Student: The target is the bacterial hydrogenase assembly chaperone HypC/HupF.

Target sequence: MCIAVPMKIVELNYPMAICEAKGVRREVNLMLLDESNVKVGDYVVVHVGTAIEVIREEEAKKIWELYEEIEALLEEG

Starting antibody Fv: VH: QVQLVQSGAEVKKPGSSVKVSCKASGGTFSYSSFHWVRQAPGQGLEWIGRIAADPDYVNYNQKFKGRATITADKSTSTAYMELSSLRSEDTAVYYCARSSEPGDVILDYWGQGTLVTVSS VL: QIQLTQSPSSLSASVGDRVTITCSASSSVSSIYWYQQKPGKAPKAWIYYTSNLASGVPSRFSGSGSGTDYTLTISSLQPEDFATYYCQQISITTDTFGGGTKVEIK

Predicted starting complex, target first:
């Protein structure tokens, strides 16, 4: 099951980046995003190894909070 | 579980080229970079380069600039490394390697190695 | 363009000894990966992201460090720990392996 997750760009050599979330680093393809719209420190939504959208840090935090909430409910359930 | 199966050992003359293949099974070809690493007899590991599966992003160790060519064929799940203008010091075991998780950077899976011997 | 220097290049130690291997980067890196290699075998991922042990790695192994200076420590050396250990850093453009540290059991 592939889901889209927010990650932070920590290294960048367009069209590729190393992104980080929750202590895990991944190589991420940025080809769907304009080079002018991405920089180290930006947050992106990653789906199947590809970044599909640049988002704000607050949006990234909310998405992770939602995923953690869903995971907790599934464990109860 | 990812398996990496490499082509067989080769004996080459100085000045020729060799192309080593690495076929991946049991995972998705597109999610992780393939790395090529060699090891000369009695020596350490030496990174040659890597190819990201999409969009064909390739990086090389500067030492191999102009001699190494790394390619991939998604339809056969196979990565290739070609080394030209071979010299005796290119005698080594050539490994392909990749991660177990999509996009992960640690090299969890290694091929069995391909011995390339360059002699006159 | 980051270079990794491992120290020592080789060492001999007795079973039960504490062993420390260092890996120094020419410029700051975010993390280091460690590999164990036994003669005639491909390397095995050993420690990832500086301090996380790979599956099946005994707890006597640990990793630490930040910036330019990283270590792998074996708290009580065992005969099966005879191997060469390599550090690695990975960047979006290039990867680098250290020169290796050969651990020999007396």
């Amino acid at each position: 099951m592939c889901i889209a997750v927010p990650m932070k760009i920590v290294e960048l050599n367009y069209p590729m980046a190393i992104c980080e979330a929750k202590g895990v680093r991944r190589e991420v393809n940025l080809m769907l995003l304009d080079e002018s719209n991405v920089k180290v420190g930006d947050y992106v939504v990653v789906h199947v190894g590809t970044a599909i959208e640049v988002i704000r840090e607050e949006e990234a935090k909310k998405i992770w909070e939602l995923y953690e909430e869903i995971e907790a409910l599934l464990e109860e359930g | 579980q990812v398996q990496l199966v490499q082509s067989g050992a080769e004996v080459k003359k100085p000045g020729s080229s060799v192309k080593v293949s690495c076929k991946a099974s049991g995972g998705t070809f597109s999610y992780s970079s393939f790395h090529w690493v060699r090891q000369a007899p009695g020596q350490g590991l030496e990174w040659i380069g890597r190819i990201a599966a999409d969009p064909d992003y390739v990086n090389y160790n500067q030492k191999f600039k102009g001699r190494a060519t790394i390619t991939a064929d998604k339809s056969t799940s196979t990565a290739y490394m070609e080394l030209s203008s071979l010299r005796s010091e290119d005698t080594a075991v050539y490994y392909c390697a990749r991660s177990s998780e999509p996009g992960d950077v640690i090299l969890d899976y290694w091929g069995q190695g391909t011995l390339v011997t360059v002699s006159s | 363009q980051i270079q990794l220097t491992q120290s020592p290049s080789s060492l001999s130690a007795s079973v039960g000894d504490r062993v420390t291997i260092t890996c120094s980067a020419s410029s700051s890196v975010s993390s280091i990966y460690w590999y164990q290699q036994k003669p005639g075998k491909a390397p095995k991922a050993w420690i990832y992201y500086t301090s996380n042990l790979a599956s099946g790695v005994p707890s006597r192994f640990s990793g630490s460090g930040s910036g330019t200076d990283y270590t792998l420590t074996i708290s009580s050396l065992q005969p099966e720990d005879f191997a060469t250990y390599y550090c690695q850093q990975i960047s979006i453009t290039t990867d680098t392996f250290g020169g290796g540290t050969k651990v020999e059991i007396k």

Tutor: All the structures and binding effects here are predicted rather than measured.

Student: Numbering each chain sequentially, what do VH Y57H, VL I92W and VL T93F do?

Tutor: The predicted effect is strongly negative, so the start remains the working design. There, VH Y57 hydrogen-bonds to target N13, and VL T93 rests against it. VL I92 makes a backbone hydrogen bond to target E11 and nestles among E11, N13, M16, A17 and I18. The variant has no reliable placement, perhaps because the new VL rings crowd this patch.

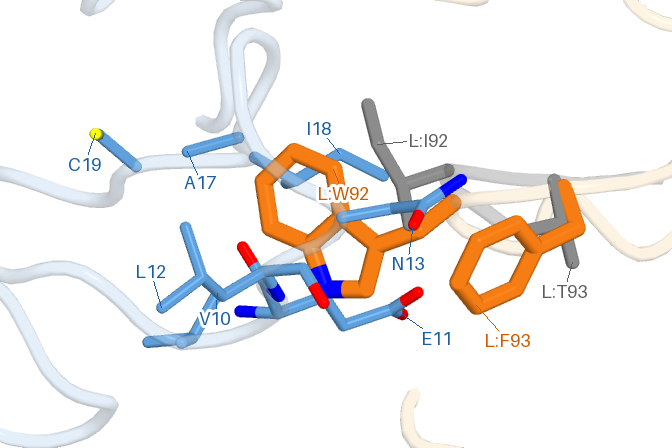
VL I92W and T93F overlaid on the earlier pose near target E11, N13 and I18, with old side chains gray, new ones orange and target residues blue. Each close-up shows one of several predicted models, with close polar atoms joined by dashes; a bond that most other predictions lack is treated as absent in the text.

Student: What about VH S33T, VH G103E and VL Y49K?

Tutor: They are computed to be very unfavorable and are dropped. VH S33 hydrogen-bonds to target E27, VH G103 pairs backbones with it, and VL Y49 lies against target R25. No convincing pose survives. Glutamate may fit poorly in glycine's place, especially beside another acid.

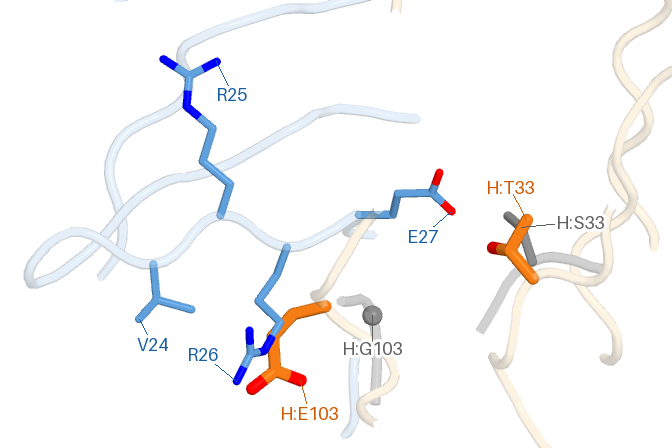
VH G103E and S33T overlaid on the earlier pose near target R25, R26 and E27.

Student: And VH P55V alone?

Tutor: Predicted affinity is higher, and valine joins the working design. Like proline, it touches the hydrophobic target residues P15, M16 and M31. Elsewhere, VL S30 gains packing against target R25, but the local contacts don't explain the improvement.

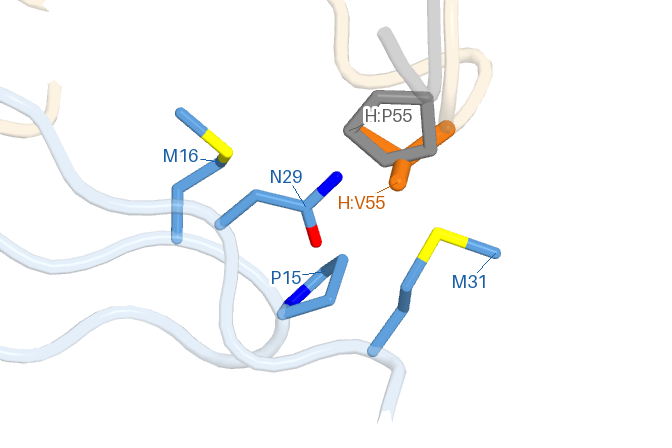
VH P55V with target P15, M16, N29 and M31.

Student: How do VH D54M, VL Y49Q and VL I92Y fare?

Tutor: The modelled interface deteriorates sharply, so none is kept. VH D54 only grazes the target, while VL Y49 lies on target V24 and R25 and hydrogen-bonds to the R25 backbone. The variant cannot be placed confidently. An aromatic at VL 92 is again a suspect.

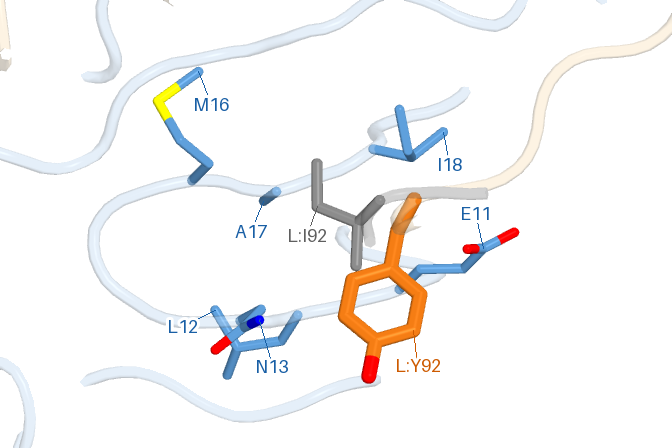
VL I92Y with target E11, N13, M16 and I18.

Student: What comes of VH Y57G, VH V105L and VL Y49W?

Tutor: Predicted affinity is about the same, and the working design stands. Glycine gives up the tyrosine's contacts with target N13 and M16. Leucine reaches target R25 and R26 as well as E27, and tryptophan shifts to target G23, hydrogen-bonding to its backbone. Gains may offset losses.

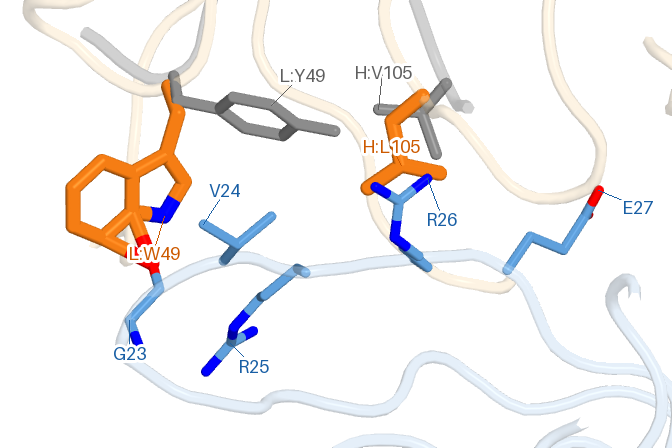
VL Y49W and VH V105L with target G23 through E27.

Student: Then VH R50Y, VL S30G and VL T93L?

Tutor: This step is predicted to be very harmful and is discarded. It removes the side chains behind VH R50's salt bridge to target E27 and VL S30's hydrogen bond to target R25. Losing the charge pair is a plausible cause, though there is no dependable pose to inspect.

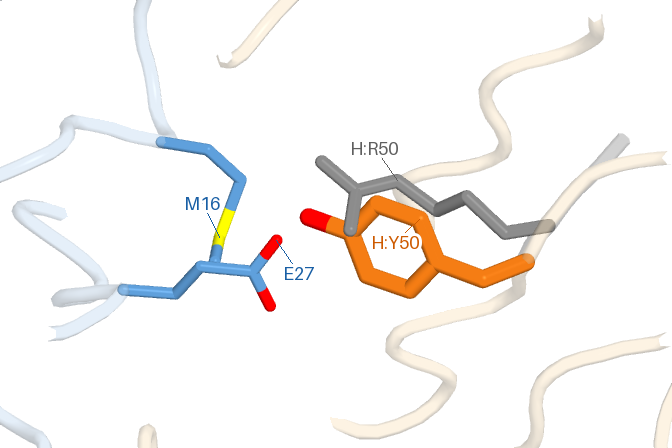
VH R50Y with target M16 and E27.

Student: What happens with VH N59D, VH D104A and VL S91L?

Tutor: Predicted affinity is far lower, so nothing carries forward. Alanine cannot keep VH D104's salt bridge to target R26. VH N59 only brushes target N13, as VL S91 does E11 and I18, but added charge or bulk might disturb that area. The new contacts are uncertain.

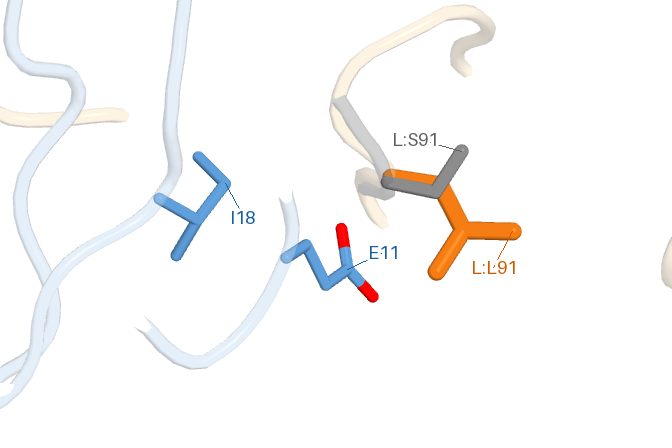
VL S91L with target E11 and I18.

Student: And VH Y57R, E101P and G103R?

Tutor: These are computed to be highly unfavorable and are left behind. No trustworthy pose emerges. Proline and arginine could distort the loop that pairs VH G103 with target E27, while VH 57 loses its ring against target N13 and M16.

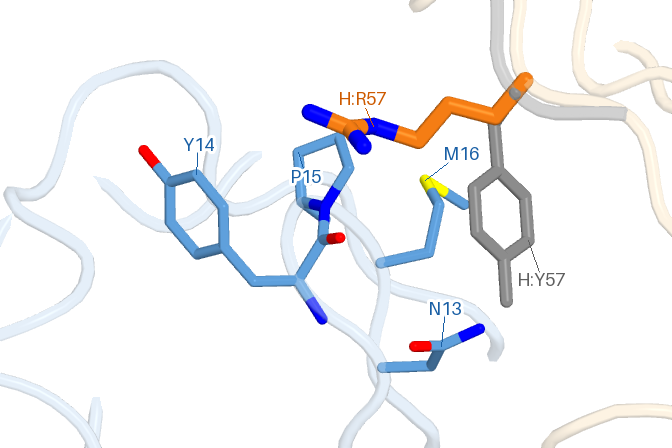
VH Y57R overlaid on the earlier pose near target N13 through M16.

Student: What does VH D54A do by itself?

Tutor: It is predicted to be harmless but no real help, so aspartate stays. Aspartate skims target N29 and M31, and alanine skims only M31, suggesting the acid contributes little.

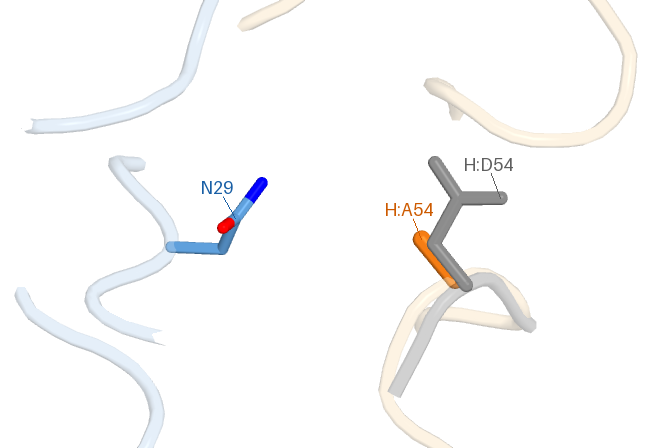
VH D54A with target N29.

Student: How about VH D104S, VL Y49T and VL I92V?

Tutor: The modelled interface improves, and all three enter the working design. VH 104 loses its salt bridge to target R26, but VH E101 forms one instead. The smaller VL T49 hardly reaches the target, and VH A52 loses contact with target M16. VL V92 keeps isoleucine's contacts and adds target L12. No single swap can take the credit, though VH D104 appears replaceable.

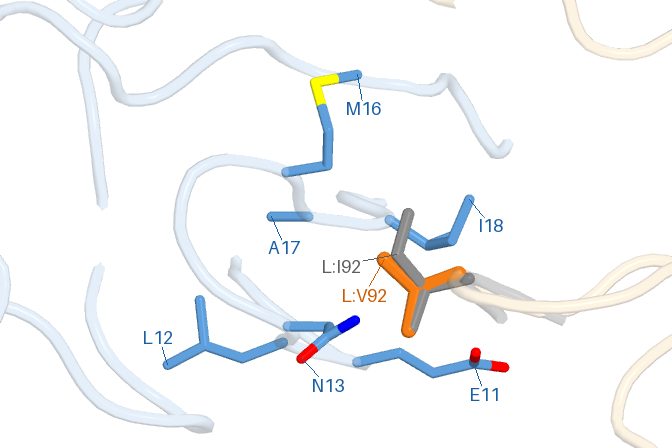
VL I92V with target E11, L12, M16 and I18.

Student: What follows from VH V55N, VH G103K and VL V92W?

Tutor: The predicted effect is heavily negative, and the swaps are dropped. With no credible pose, I can only infer causes: asparagine puts a polar group against target P15, M16 and M31, lysine burdens the backbone pairing with E27, and tryptophan may overfill valine's site.

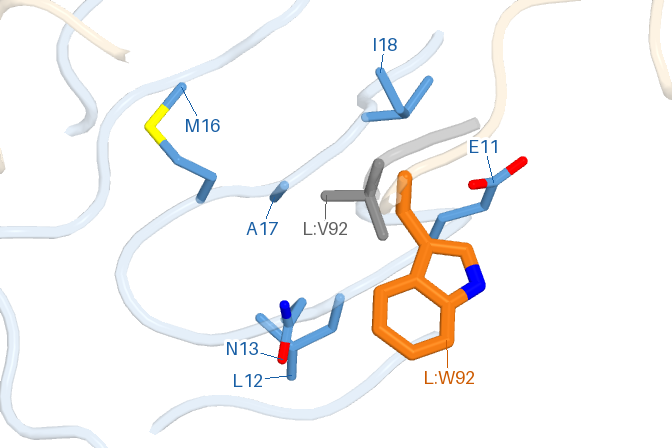
VL V92W overlaid on the earlier pose near target E11, M16 and I18.

Student: And VH P102L, VH V105Q and VL S91Y?

Tutor: Predicted affinity is much lower, so the working design holds. VH P102 sits against target V48, and VH V105 against R26 and E27. The variant's placement is unresolved. Replacing proline may loosen the loop, and tyrosine may be too large beside target E11 and I18.

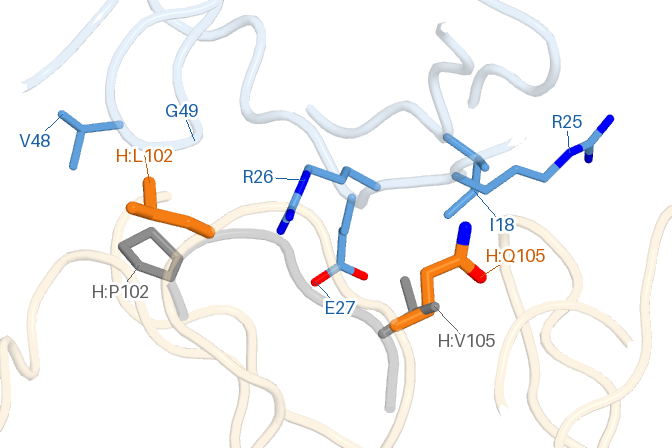
VH V105Q and P102L overlaid on the earlier pose near target R26, E27 and V48.

Student: What of VH D54G, VH Y57R and VL S30K?

Tutor: The set is predicted to be severely harmful and is not adopted. It replaces hydrogen-bond partners of target N13 and R25, leaving no clear binding mode. Lysine could repel R25. Since an earlier combination tolerates glycine at VH 57, introducing arginine may matter more than losing tyrosine.

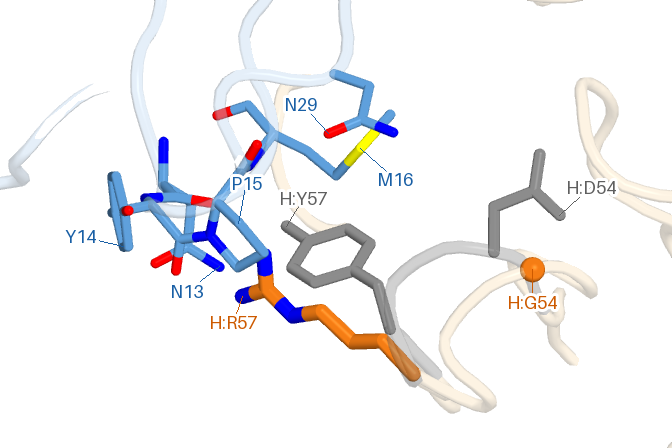
VH Y57R and D54G overlaid on the earlier pose near target N13, M16 and N29.

Student: Where do VH E101Q, VL S30G and VL V92W lead?

Tutor: The modelled interface deteriorates greatly, and they are set aside. The swaps remove the charge facing target R26 and the hydroxyl facing R25, and again put tryptophan at VL 92. Any of these could explain the lack of a settled pose.

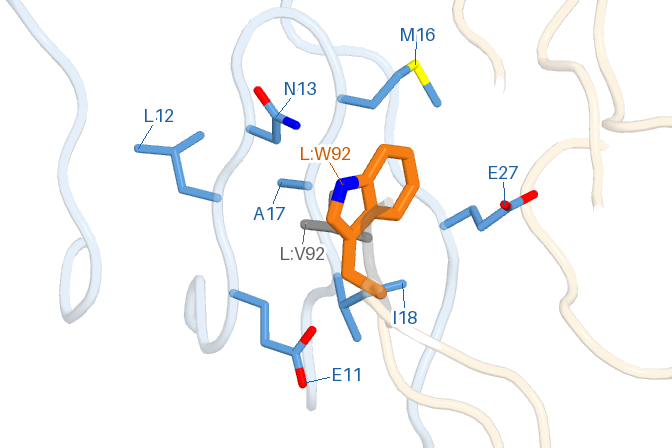
VL V92W with target E11, M16, I18 and E27.

Student: What about VL T49Y, V92M and T93D?

Tutor: They are computed to be unfavorable, so they are not kept. Tyrosine reaches target V24, but methionine loses L12 and N13 while retaining the backbone bond to E11. Aspartate leaves target N13 and grazes E11, a like charge. Smaller shifts occur in VH, but thinner packing around target N13 may explain the decline.

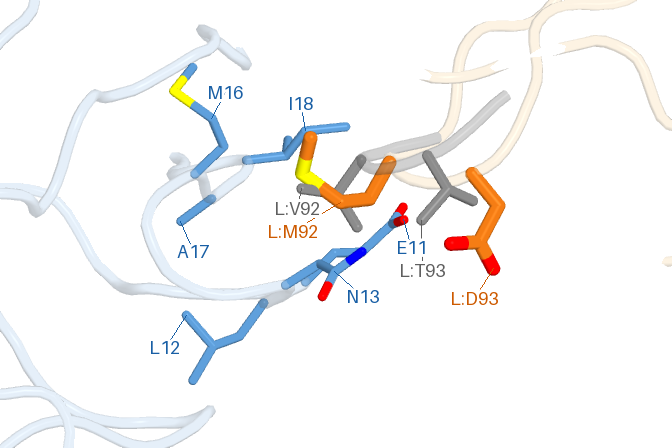
VL V92M and T93D with target E11, L12, N13 and M16.

Student: How do VH S32Y, A53V and V55P turn out?

Tutor: The predicted effect is positive, making this the working design. VH 32 and 53 have no steady target contact before or after, and the restored proline touches target P15, M16, N29 and M31 just as valine does. VH A52 regains target M16. The loops may be better supported, but the contacts don't reveal which swap helps.

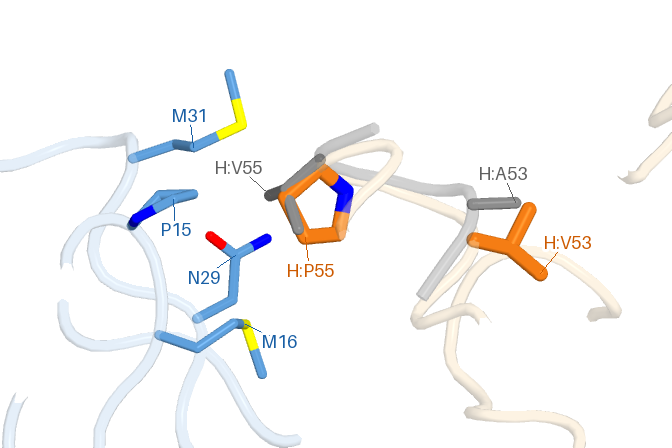
VH V55P and A53V with target P15, M16, N29 and M31.

Student: And VL V92I alone?

Tutor: The predicted effect is roughly neutral, so valine stays. Isoleucine keeps the backbone bond to target E11 but misses L12, and VH Y57 loses target P15. Either small branched side chain seems to suit this site.

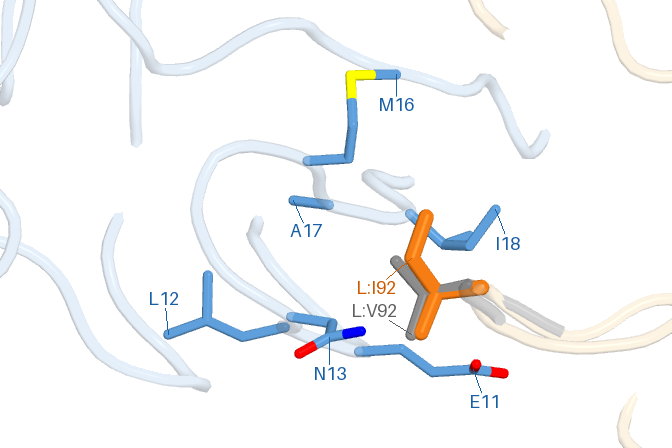
VL V92I with target E11, L12, M16 and I18.

Student: Which design is best overall?

Tutor: The working design, with predicted affinity far higher than the start's. It carries VH S32Y, A53V and D104S, plus VL Y49T and I92V.

Final sequence: VH: QVQLVQSGAEVKKPGSSVKVSCKASGGTFSYYSFHWVRQAPGQGLEWIGRIAVDPDYVNYNQKFKGRATITADKSTSTAYMELSSLRSEDTAVYYCARSSEPGSVILDYWGQGTLVTVSS VL: QIQLTQSPSSLSASVGDRVTITCSASSSVSSIYWYQQKPGKAPKAWIYTTSNLASGVPSRFSGSGSGTDYTLTISSLQPEDFATYYCQQISVTTDTFGGGTKVEIK

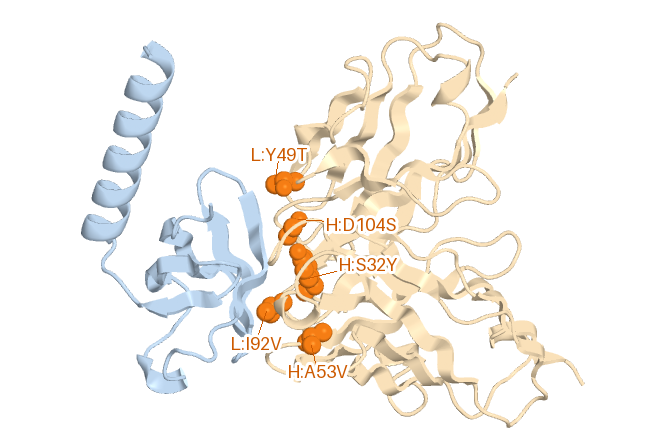
The whole final complex, with the target pale blue, the binder pale orange and side chains that differ from the start as orange spheres.

Student: What does this target want from a binder?

Tutor: The predictions favor polar partners along the target's R25, R26 and E27 strand. VL S30 offers R25 a hydroxyl, an acid at VH 101 or 104 meets R26, and E27 pairs with VH R50, VH S33 and the backbone of VH G103.

Around target N13 and M16, they favor compact packing: valine or isoleucine at VL 92, proline or valine at VH 55, and threonine at VL 93. VH Y57 adds a hydrogen bond there, though it seems dispensable in one combination. VH Y31 and P102 cover target V48.

They argue against aromatics at VL 92, bulk at VL 91, long charged residues at VH 103, arginine at VH 57, and replacing VH R50 or VL S30. Those warnings all come from combined swaps, so each remains an inference.